# A nanobody interface on a helical DUF937 domain

The site on this DUF937 domain-containing protein from Pseudomonadota poses a mixed chemical problem. Its helices present flexible methionines and aromatic rings close to amide side chains and a cluster of carboxylates. A binder has to cover the nonpolar surface without leaving the polar groups stripped of water and short of partners.

Target sequence: MAFAPEKQQQIANFHAPLIVNVVNSLSDTSLRPGLEQVLKASAENGWENLVGAIRKVLKGQRDSSILKGLDEEDQIIIDAILKGIQNPATMPDPNQEADPSMAAPMLAQLISGASKGDTNALSMLGQMAEQMSTTQGDLARFSTLIKPLVDGERDIDKLCDKIGPTGESLIKAILEELSKLDLH

Starting nanobody (VHH) sequence: QVQLVESGGGLVQAGGSLRLSCAASGFTLSIAIVWWYRQAPGKEREWVAAIIVSRGSTWYADSVKGRFTISRDNAKNTVYLQMNSLKPEDTAVYYCNVRASLLLGPLAKYWGQGTQVTVSA

Modelled complex:
């Protein structure tokens, strides 16, 4: 690769949730339905080449021909997946990239767009909610709040009624961003 | 609706400078990796520079290292490519490419339409 190992690792870390999901789905087939939803959405949003390569890995391919036609970032992602299959300790930590402050502006833009009839925003929110619902804890509980937020609910006491500290922090950040967007 | 608009291209003499901009609307670049690519006539598209916007980490292709600088302005939701010491070999259409991981996995990739850079001898 043309990149230093530190740079390759930073790109892999950026994609940690996907890498871990693919690798774990090889031994835990209960993860496959959720992974398929992610792959379908990704292919529809410009990542068809990467998704094709991931499907080859899921079918058992491990050779370098998988990398053919992939750009630099896609190759780094696939390489990290192949390394994670051989040695799970090399996989990036998906929790290091979960920062509520980084997600709140994106979620608020999607919620605002969906509330105004943007069907792409609504579709993306639906896909995200589906994925969150397959987890445990605050993200699963948060997934049920996406529809109320699109419908205009802004009361933090109602939104946080059954939410823990991590979810509450995300909700507060989202409400702050929405207040900016609602003013134009 | 996500839109990426490149600007700042044009005609410049060898040794000159240009600054390209990639401005985003409908999407916050702070959660993305932004790549600049270029494509000369009859050649394959190649990357030249990239930045992880949230961390500010950058890297460059060997052919432009030391001459090109990628930077960000989060307040303007814009990434820049400063191109110095331009050579005729830098003549190409330059594209910005934005790659984001949406929360919990779905990925999105957006391309701009490109801006022409022409470097005359």
């Amino acid at each position: 690769m043309a990149f230093a190992p530190e740079k390759q690792q930073q790109i892999a870390n950026f994609h940690a949730p996907l890498i871990v999901n693919v690798v774990n789905s090889l031994s835990d087939t209960s993860l496959r339905p959720g992974l398929e939803q992610v792959l379908k959405a990704s292919a529809e949003n410009g990542w068809e080449n990467l998704v094709g390569a991931i499907r080859k890995v899921l079918k058992g391919q491990r050779d370098s021909s998988i990398l053919k036609g992939l750009d630099e970032e896609d190759q780094i992602i696939i390489d990290a997946i192949l390394k994670g299959i051989q040695n799970p300790a090399t996989m990036p930590d998906p929790n290091q990239e979960a920062d509520p402050s980084m997600a709140a502006p994106m979620l608020a833009q999607l919620i605002s767009g969906a509330s105004k009839g943007d069907t792409n925003a609504l579709s993306m929110l639906g896909q995200m909610a589906e994925q969150m619902s397959t987890t445990q804890g605050d993200l699963a509980r948060f997934s049920t709040l996406i529809k109320p937020l699109v419908d205009g609910e802004r009361d933090i006491d109602k939104l946080c009624d059954k939410i823990g500290p991590t979810g509450e922090s995300l909700i507060k950040a989202i409400l702050e961003e929405l207040s900016k967007l609602d003013l134009h | 609706q996500v839109q990426l608009v490149e600007s700042g291209g044009g005609l410049v003499q060898a040794g000159g400078s240009l600054r390209l901009s990639c401005a985003a609307s409908g999407f916050t670049l702070s959660i993305a990796i932004v790549w600049w690519y270029r494509q000369a006539p009859g050649k394959e598209r190649e990357w030249v520079a990239a930045i992880i916007v949230s961390r500010g980490s950058t890297w460059y292709a060997d052919s432009v290292k030391g001459r090109f600088t990628i930077s960000r302005d989060n307040a303007k939701n814009t990434v820049y490519l400063q191109m110095n010491s331009l050579k005729p070999e830098d003549t190409a259409v330059y594209y910005c490419n934005v790659r984001a991981s949406l929360l919990l996995g779905p990925l999105a990739k957006y391309w701009g339409q490109g801006t022409q850079v022409t470097v005359s001898a």

Residues are numbered sequentially along each chain, not by an antibody scheme. All structures and binding outcomes here are predictions, with no measured affinities behind them. Each trial alters the reference, meaning the best design so far, and is compared with it.

At the start, the nanobody's CDR1, CDR2 and nearby framework meet target Phe3, Lys7, Gln10, Ile11 and Phe14. CDR3 runs from the acidic patch at target Asp71 to Asp74 out to the methionine-rich surface around Met128 and Met132.

## The base of CDR3 and the neighboring binder face

Trial 1 makes the CDR3 replacement Ala108Val, and computed binding goes up sharply. Valine keeps the backbone hydrogen bond to target Trp47 and adds packing against target Asn45. Binder Leu107 also settles against target Ser42, and binder Trp47 gains a hydrogen bond to target Glu72, although binder Trp35 loses target Ile11. The branched side chain probably fills space that alanine leaves open. This variant becomes the reference.

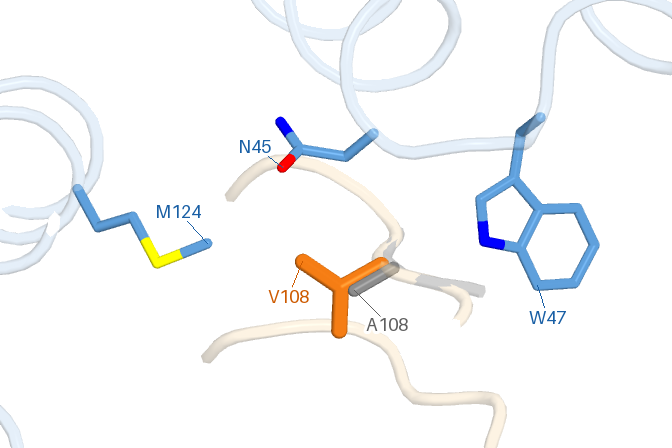
Ala108Val with target Asn45, Trp47 and Met124; close-ups show the old side chain in gray, the new one in orange and target residues in blue. In every panel, a dashed line is a polar contact in that particular model; only those that persist from model to model count as bonds in the text.

Trial 2 combines Ile33Trp in CDR1 with Lys109Asn in CDR3, and the variant is predicted to bind far worse. In the reference, Ile33 rests on target Phe14, while Lys109 lies against target Gly46 and Trp47 and forms a salt bridge with Asp71. The variant cannot be placed reliably on the target, so crowding by tryptophan and loss of the charge remain only possible causes.

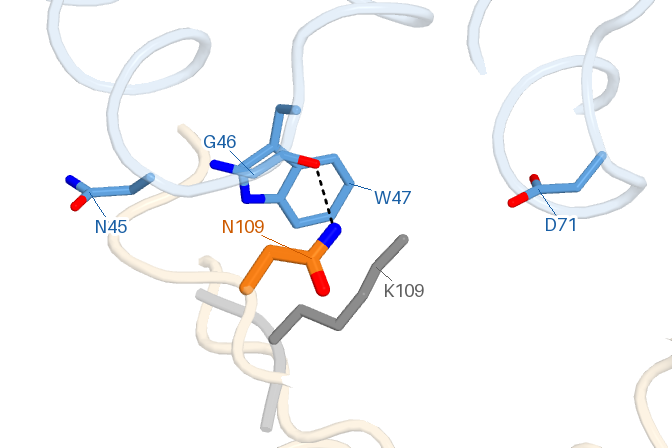
Lys109Asn with target Asn45, Gly46, Trp47 and Asp71.

In trial 3, Ile33Phe alone lowers computed binding substantially. The ring retains target Phe14 and reaches Ile11, but binder Trp35 loses its hydrogen bond to target Glu73 and binder Trp47 loses its hold on Glu72. A larger side chain here appears to gain local packing at its neighbors' expense.

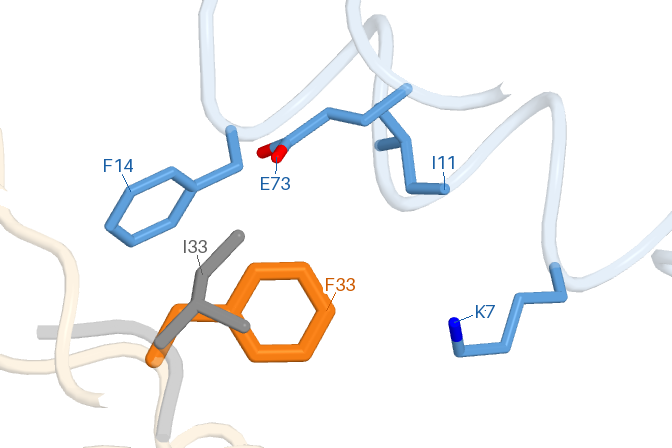
Ile33Phe with target Lys7, Ile11, Phe14 and Glu73.

Trial 4 pairs Trp59Leu in CDR2 with Arg99Gly in CDR3, and computed binding falls steeply. Trp59 spreads over target Phe3, Lys7 and Ile11. Arg99 lies against target Trp47 and forms salt bridges with Asp71 and Glu73. The variant gives no dependable model of the complex, and losing either the broad ring or the positive charge could be responsible.

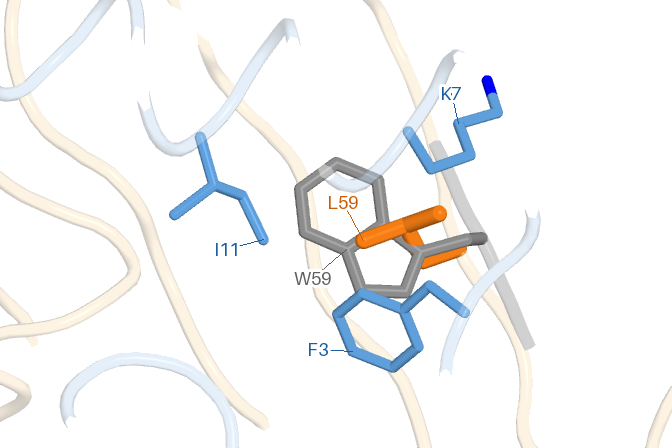
Trp59Leu with target Phe3, Lys7 and Ile11, with the variant laid onto the earlier design's pose.

## CDR3 and the flanking loops

With Ala100Gly and Leu107Gln, both in CDR3, the trial 5 variant is predicted to bind much worse. Position 100 only grazes target Phe14 in either form. Gln107 keeps the backbone hydrogen bond to target Ser42 and the contact with Trp47, and adds packing on Leu18 and a hydrogen bond to His15, but no longer packs against Ser42. Burying an amide in these largely nonpolar surroundings may cost more than the new bond returns, and glycine may also loosen the loop.

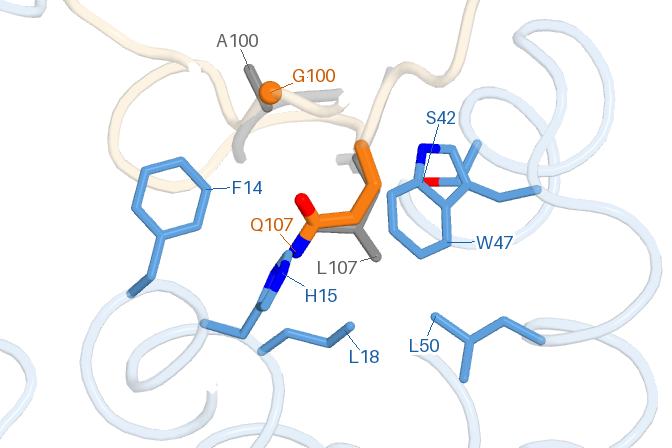
Leu107Gln and Ala100Gly with target Phe14, His15, Leu18, Ser42, Trp47 and Leu50.

Trial 6 introduces Ile33Tyr and Leu103Phe, and computed binding drops a long way. Rigid rings replace the aliphatic side chains that meet target Phe14 and Met132, respectively, and no convincing bound arrangement emerges. The result fits the other aromatic replacements at binder position 33, so it says little about Phe103 itself.

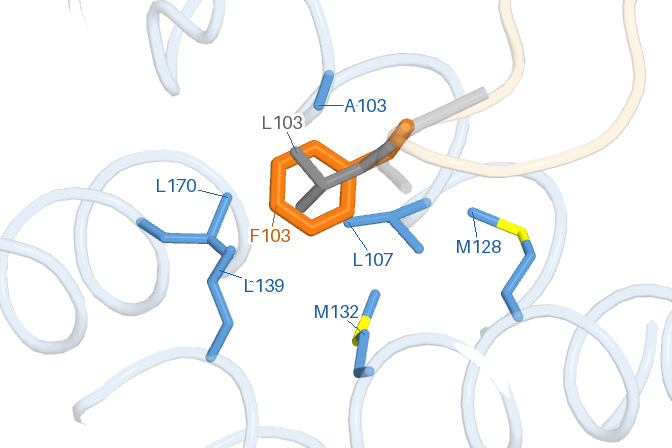
Leu103Phe with target Ala103, Leu107, Met128, Met132, Leu139 and Leu170.

In trial 7, Thr58Lys in CDR2 accompanies Lys109Asp, and the variant is predicted to bind worse. Position 58 loses its backbone hydrogen bond to target Lys7 and makes no lasting contact. Asp109 preserves the main-chain bond to target Asn45 and the packing on Gly46 and Trp47, but gives up the salt bridge to Asp71. Each replacement puts a charge near a like charge on the target, so both may contribute.

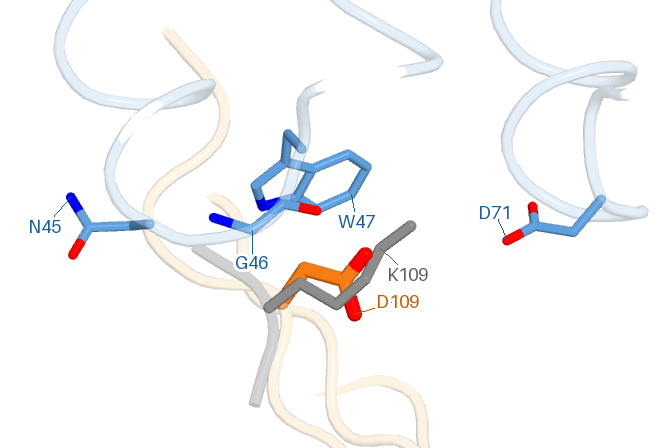
Lys109Asp with target Asn45, Gly46, Trp47 and Asp71.

## The tip of CDR3

Trial 8 makes Leu104Ala and Pro106Ile, and computed binding goes up. Position 104 gives up its packing on target Met132 and only brushes Val38, while Ile106 keeps proline's contact with target Ala41 and extends to Val38. Removing the proline ring also frees the backbone, which may let the loop sit differently. The contributions cannot be separated, and both replacements enter the reference.

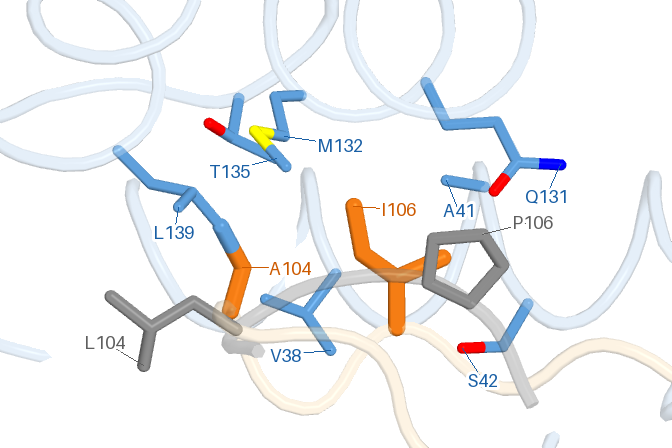
Pro106Ile and Leu104Ala with target Val38, Ala41, Ser42, Gln131, Met132, Thr135 and Leu139.

The trial 9 variant carries Leu103Met and Gly105Leu and is predicted to bind better. Met103 retains target Leu107 and Met132 and adds Ala103 and Met128. Whereas Gly105 hardly meets the target, Leu105 packs against Met128, Gln131 and Met132, and its backbone hydrogen-bonds to Gln131. Nearby, binder Ala104 now rests on target Pro17, and binder Arg99 gains a salt bridge to target Asp74. Flexible nonpolar side chains plausibly suit a methionine-rich surface that can mold around them. The pair is carried forward.

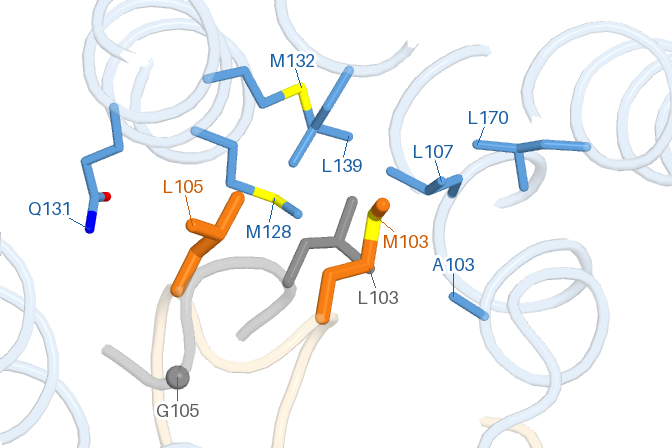
Leu103Met and Gly105Leu with target Ala103, Leu107, Met128, Gln131, Met132, Leu139 and Leu170.

## Around target Met106, Phe14 and Gln10

Trial 10 combines Phe27Thr in CDR1 with Leu102Ile in CDR3, and computed binding goes down markedly. Both positions still pack on target Met106, and position 102 still meets Met128, so the contacts do not explain the loss. Threonine's smaller surface or isoleucine's branching near the backbone could impair the fit.

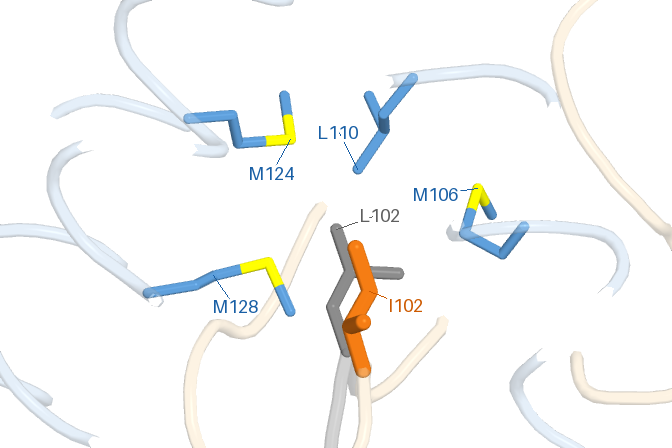
Leu102Ile with target Met106, Leu110, Met124 and Met128.

Trial 11 applies Ile33Phe to the current reference, and the variant is predicted to bind far worse. The ring adds target Ile11 and Glu73 to the contact with Phe14, while binder Trp35 loses its packing on Ile11 and Glu72 and its hydrogen bond to Glu73. That bond also disappears in trial 3, which supports the inference that phenylalanine intrudes on Trp35.

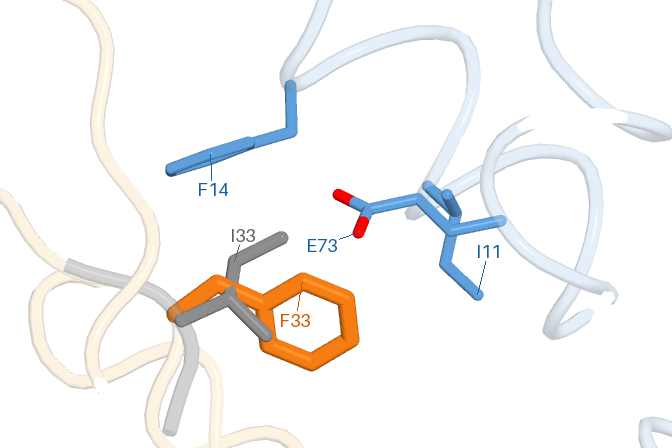
Ile33Phe with target Ile11, Phe14 and Glu73.

In trial 12, Ser30Gly in CDR1 and Ser54Glu in CDR2 together lower computed binding. Both serines lie at the fringe of target Met102. Gly30 stays marginal and Glu54 packs against the methionine, so no lost contact accounts for the result. A carboxylate beside a nonpolar side chain, or a more mobile CDR1, may be the cost.

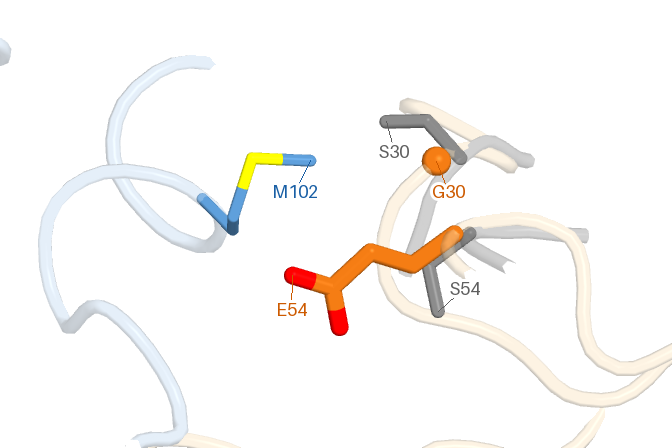
Ser54Glu and Ser30Gly with target Met102.

Ser57His, the CDR2 replacement of trial 13, leaves computed binding about level. Histidine preserves the hydrogen bond to target Gln10 and adds packing against it. The position seems to accept either polar side chain, with no clear return on the extra bulk. The reference keeps serine.

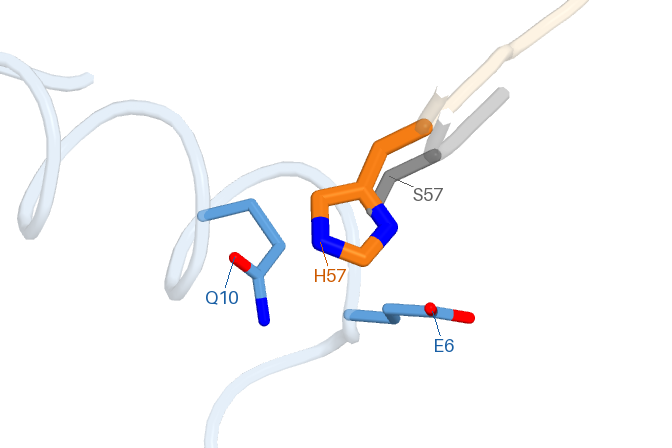
Ser57His with target Glu6 and Gln10.

## CDR3 between the target helices

Trial 14 restores starting residues with Ile106Pro and Val108Ala, and computed binding goes down heavily. In the reference, Ile106 spans target Ala41, Asn45, Met124, Gln127 and Met128, and Val108 meets Asn45 and Met124. The variant has no reliably modelled position on the target. The outcome agrees with trials 1 and 8 and suggests that the loop relies on one or both branched side chains to bridge these helices.

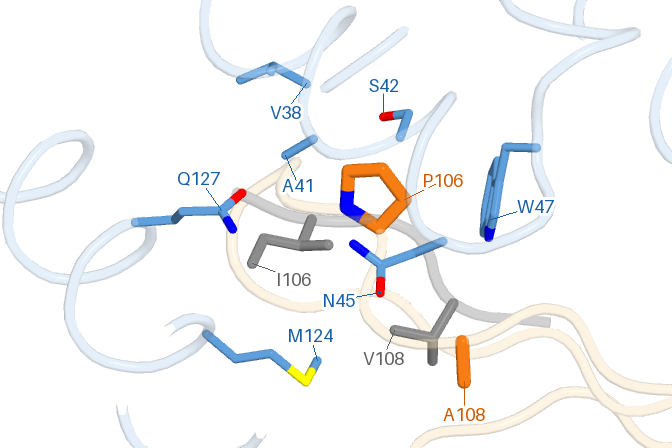
Ile106Pro and Val108Ala with target Val38, Ala41, Ser42, Asn45, Trp47, Met124 and Gln127.

The trial 15 variant, with Trp59Tyr and Leu107Arg, is predicted to bind much worse. Tyr59 keeps target Lys7 and Ile11, adds Phe3 and hydrogen-bonds to Gln10, while binder Ser57 loses its own bond to Gln10. Arg107 reaches target His15 and Leu18 but gives up the packing on Trp47 and the backbone bond to Ser42. As in trial 5, a polar residue at 107 finds His15 in a variant that fares poorly. This hints at a preference for leucine, although neither trial isolates the position.

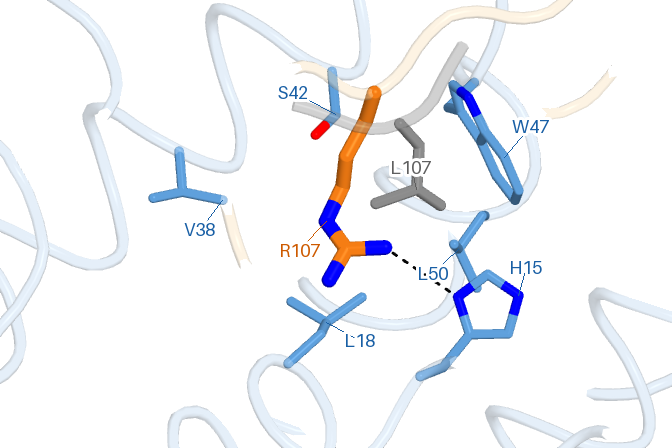
Leu107Arg with target His15, Leu18, Val38, Ser42, Trp47 and Leu50.

With Ala104Tyr in trial 16, computed binding goes down. Tyrosine packs on target Pro17 as alanine does and finds no new partner. Elsewhere, binder Trp35 and Trp47 gain target Phe3, but Trp35 loses Ile11 and binder Arg99 loses its salt bridge to target Asp74. The large ring may shift the binder slightly, although the contacts leave the cause uncertain.

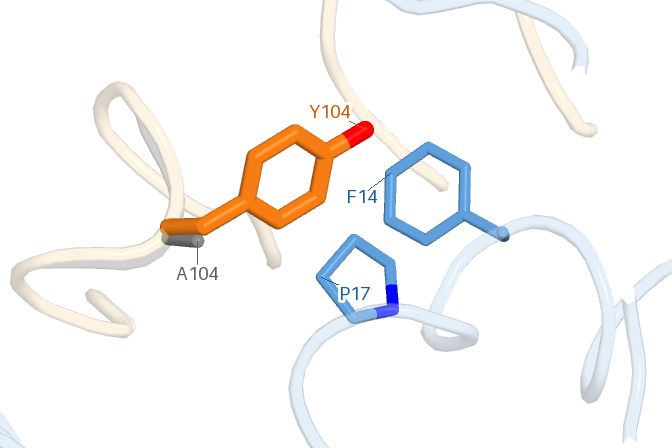
Ala104Tyr with target Phe14 and Pro17.

## What the site asks of a binder

The best design is the reference established in trial 9, carrying Leu103Met, Leu104Ala, Gly105Leu, Pro106Ile and Ala108Val. It is predicted to bind far better than the starting nanobody, and its interface is modelled with confidence.

Final sequence: QVQLVESGGGLVQAGGSLRLSCAASGFTLSIAIVWWYRQAPGKEREWVAAIIVSRGSTWYADSVKGRFTISRDNAKNTVYLQMNSLKPEDTAVYYCNVRASLMALILVKYWGQGTQVTVSA

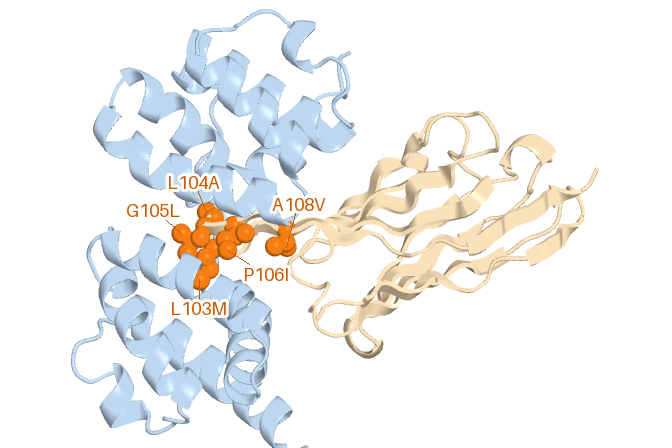
The whole final complex, with the target in pale blue, the binder in pale orange and side chains that differ from the start as orange spheres.

The predictions favor a largely aliphatic CDR3. Binder Leu102, Met103 and Leu105 cover the target's methionine-rich surface, Ile106 and Val108 bridge Asn45 and Met124, and Leu107 rests against Ser42 and Trp47. Position 104, beside target Pro17, does better as alanine than as tyrosine. Among the retained replacements, only Val108 shows its benefit in a trial of its own.

They also favor keeping the positive charges of binder Arg99 and Lys109 opposite the acidic patch, Trp59 over target Lys7 and Ile11, and Phe27 against target Met106, although this evidence comes from paired replacements. Binder Ile33 suits target Phe14 while leaving Trp35 room to bond with Glu73, and position 57 can be serine or histidine opposite target Gln10.

The clearest thing to avoid is an aromatic ring at binder position 33. Polar residues at 107 and loss of charge at 99 or 109 are also disfavored, with less certainty. In these models, an added contact is of little use when it displaces a neighbor's hydrogen bond or packing.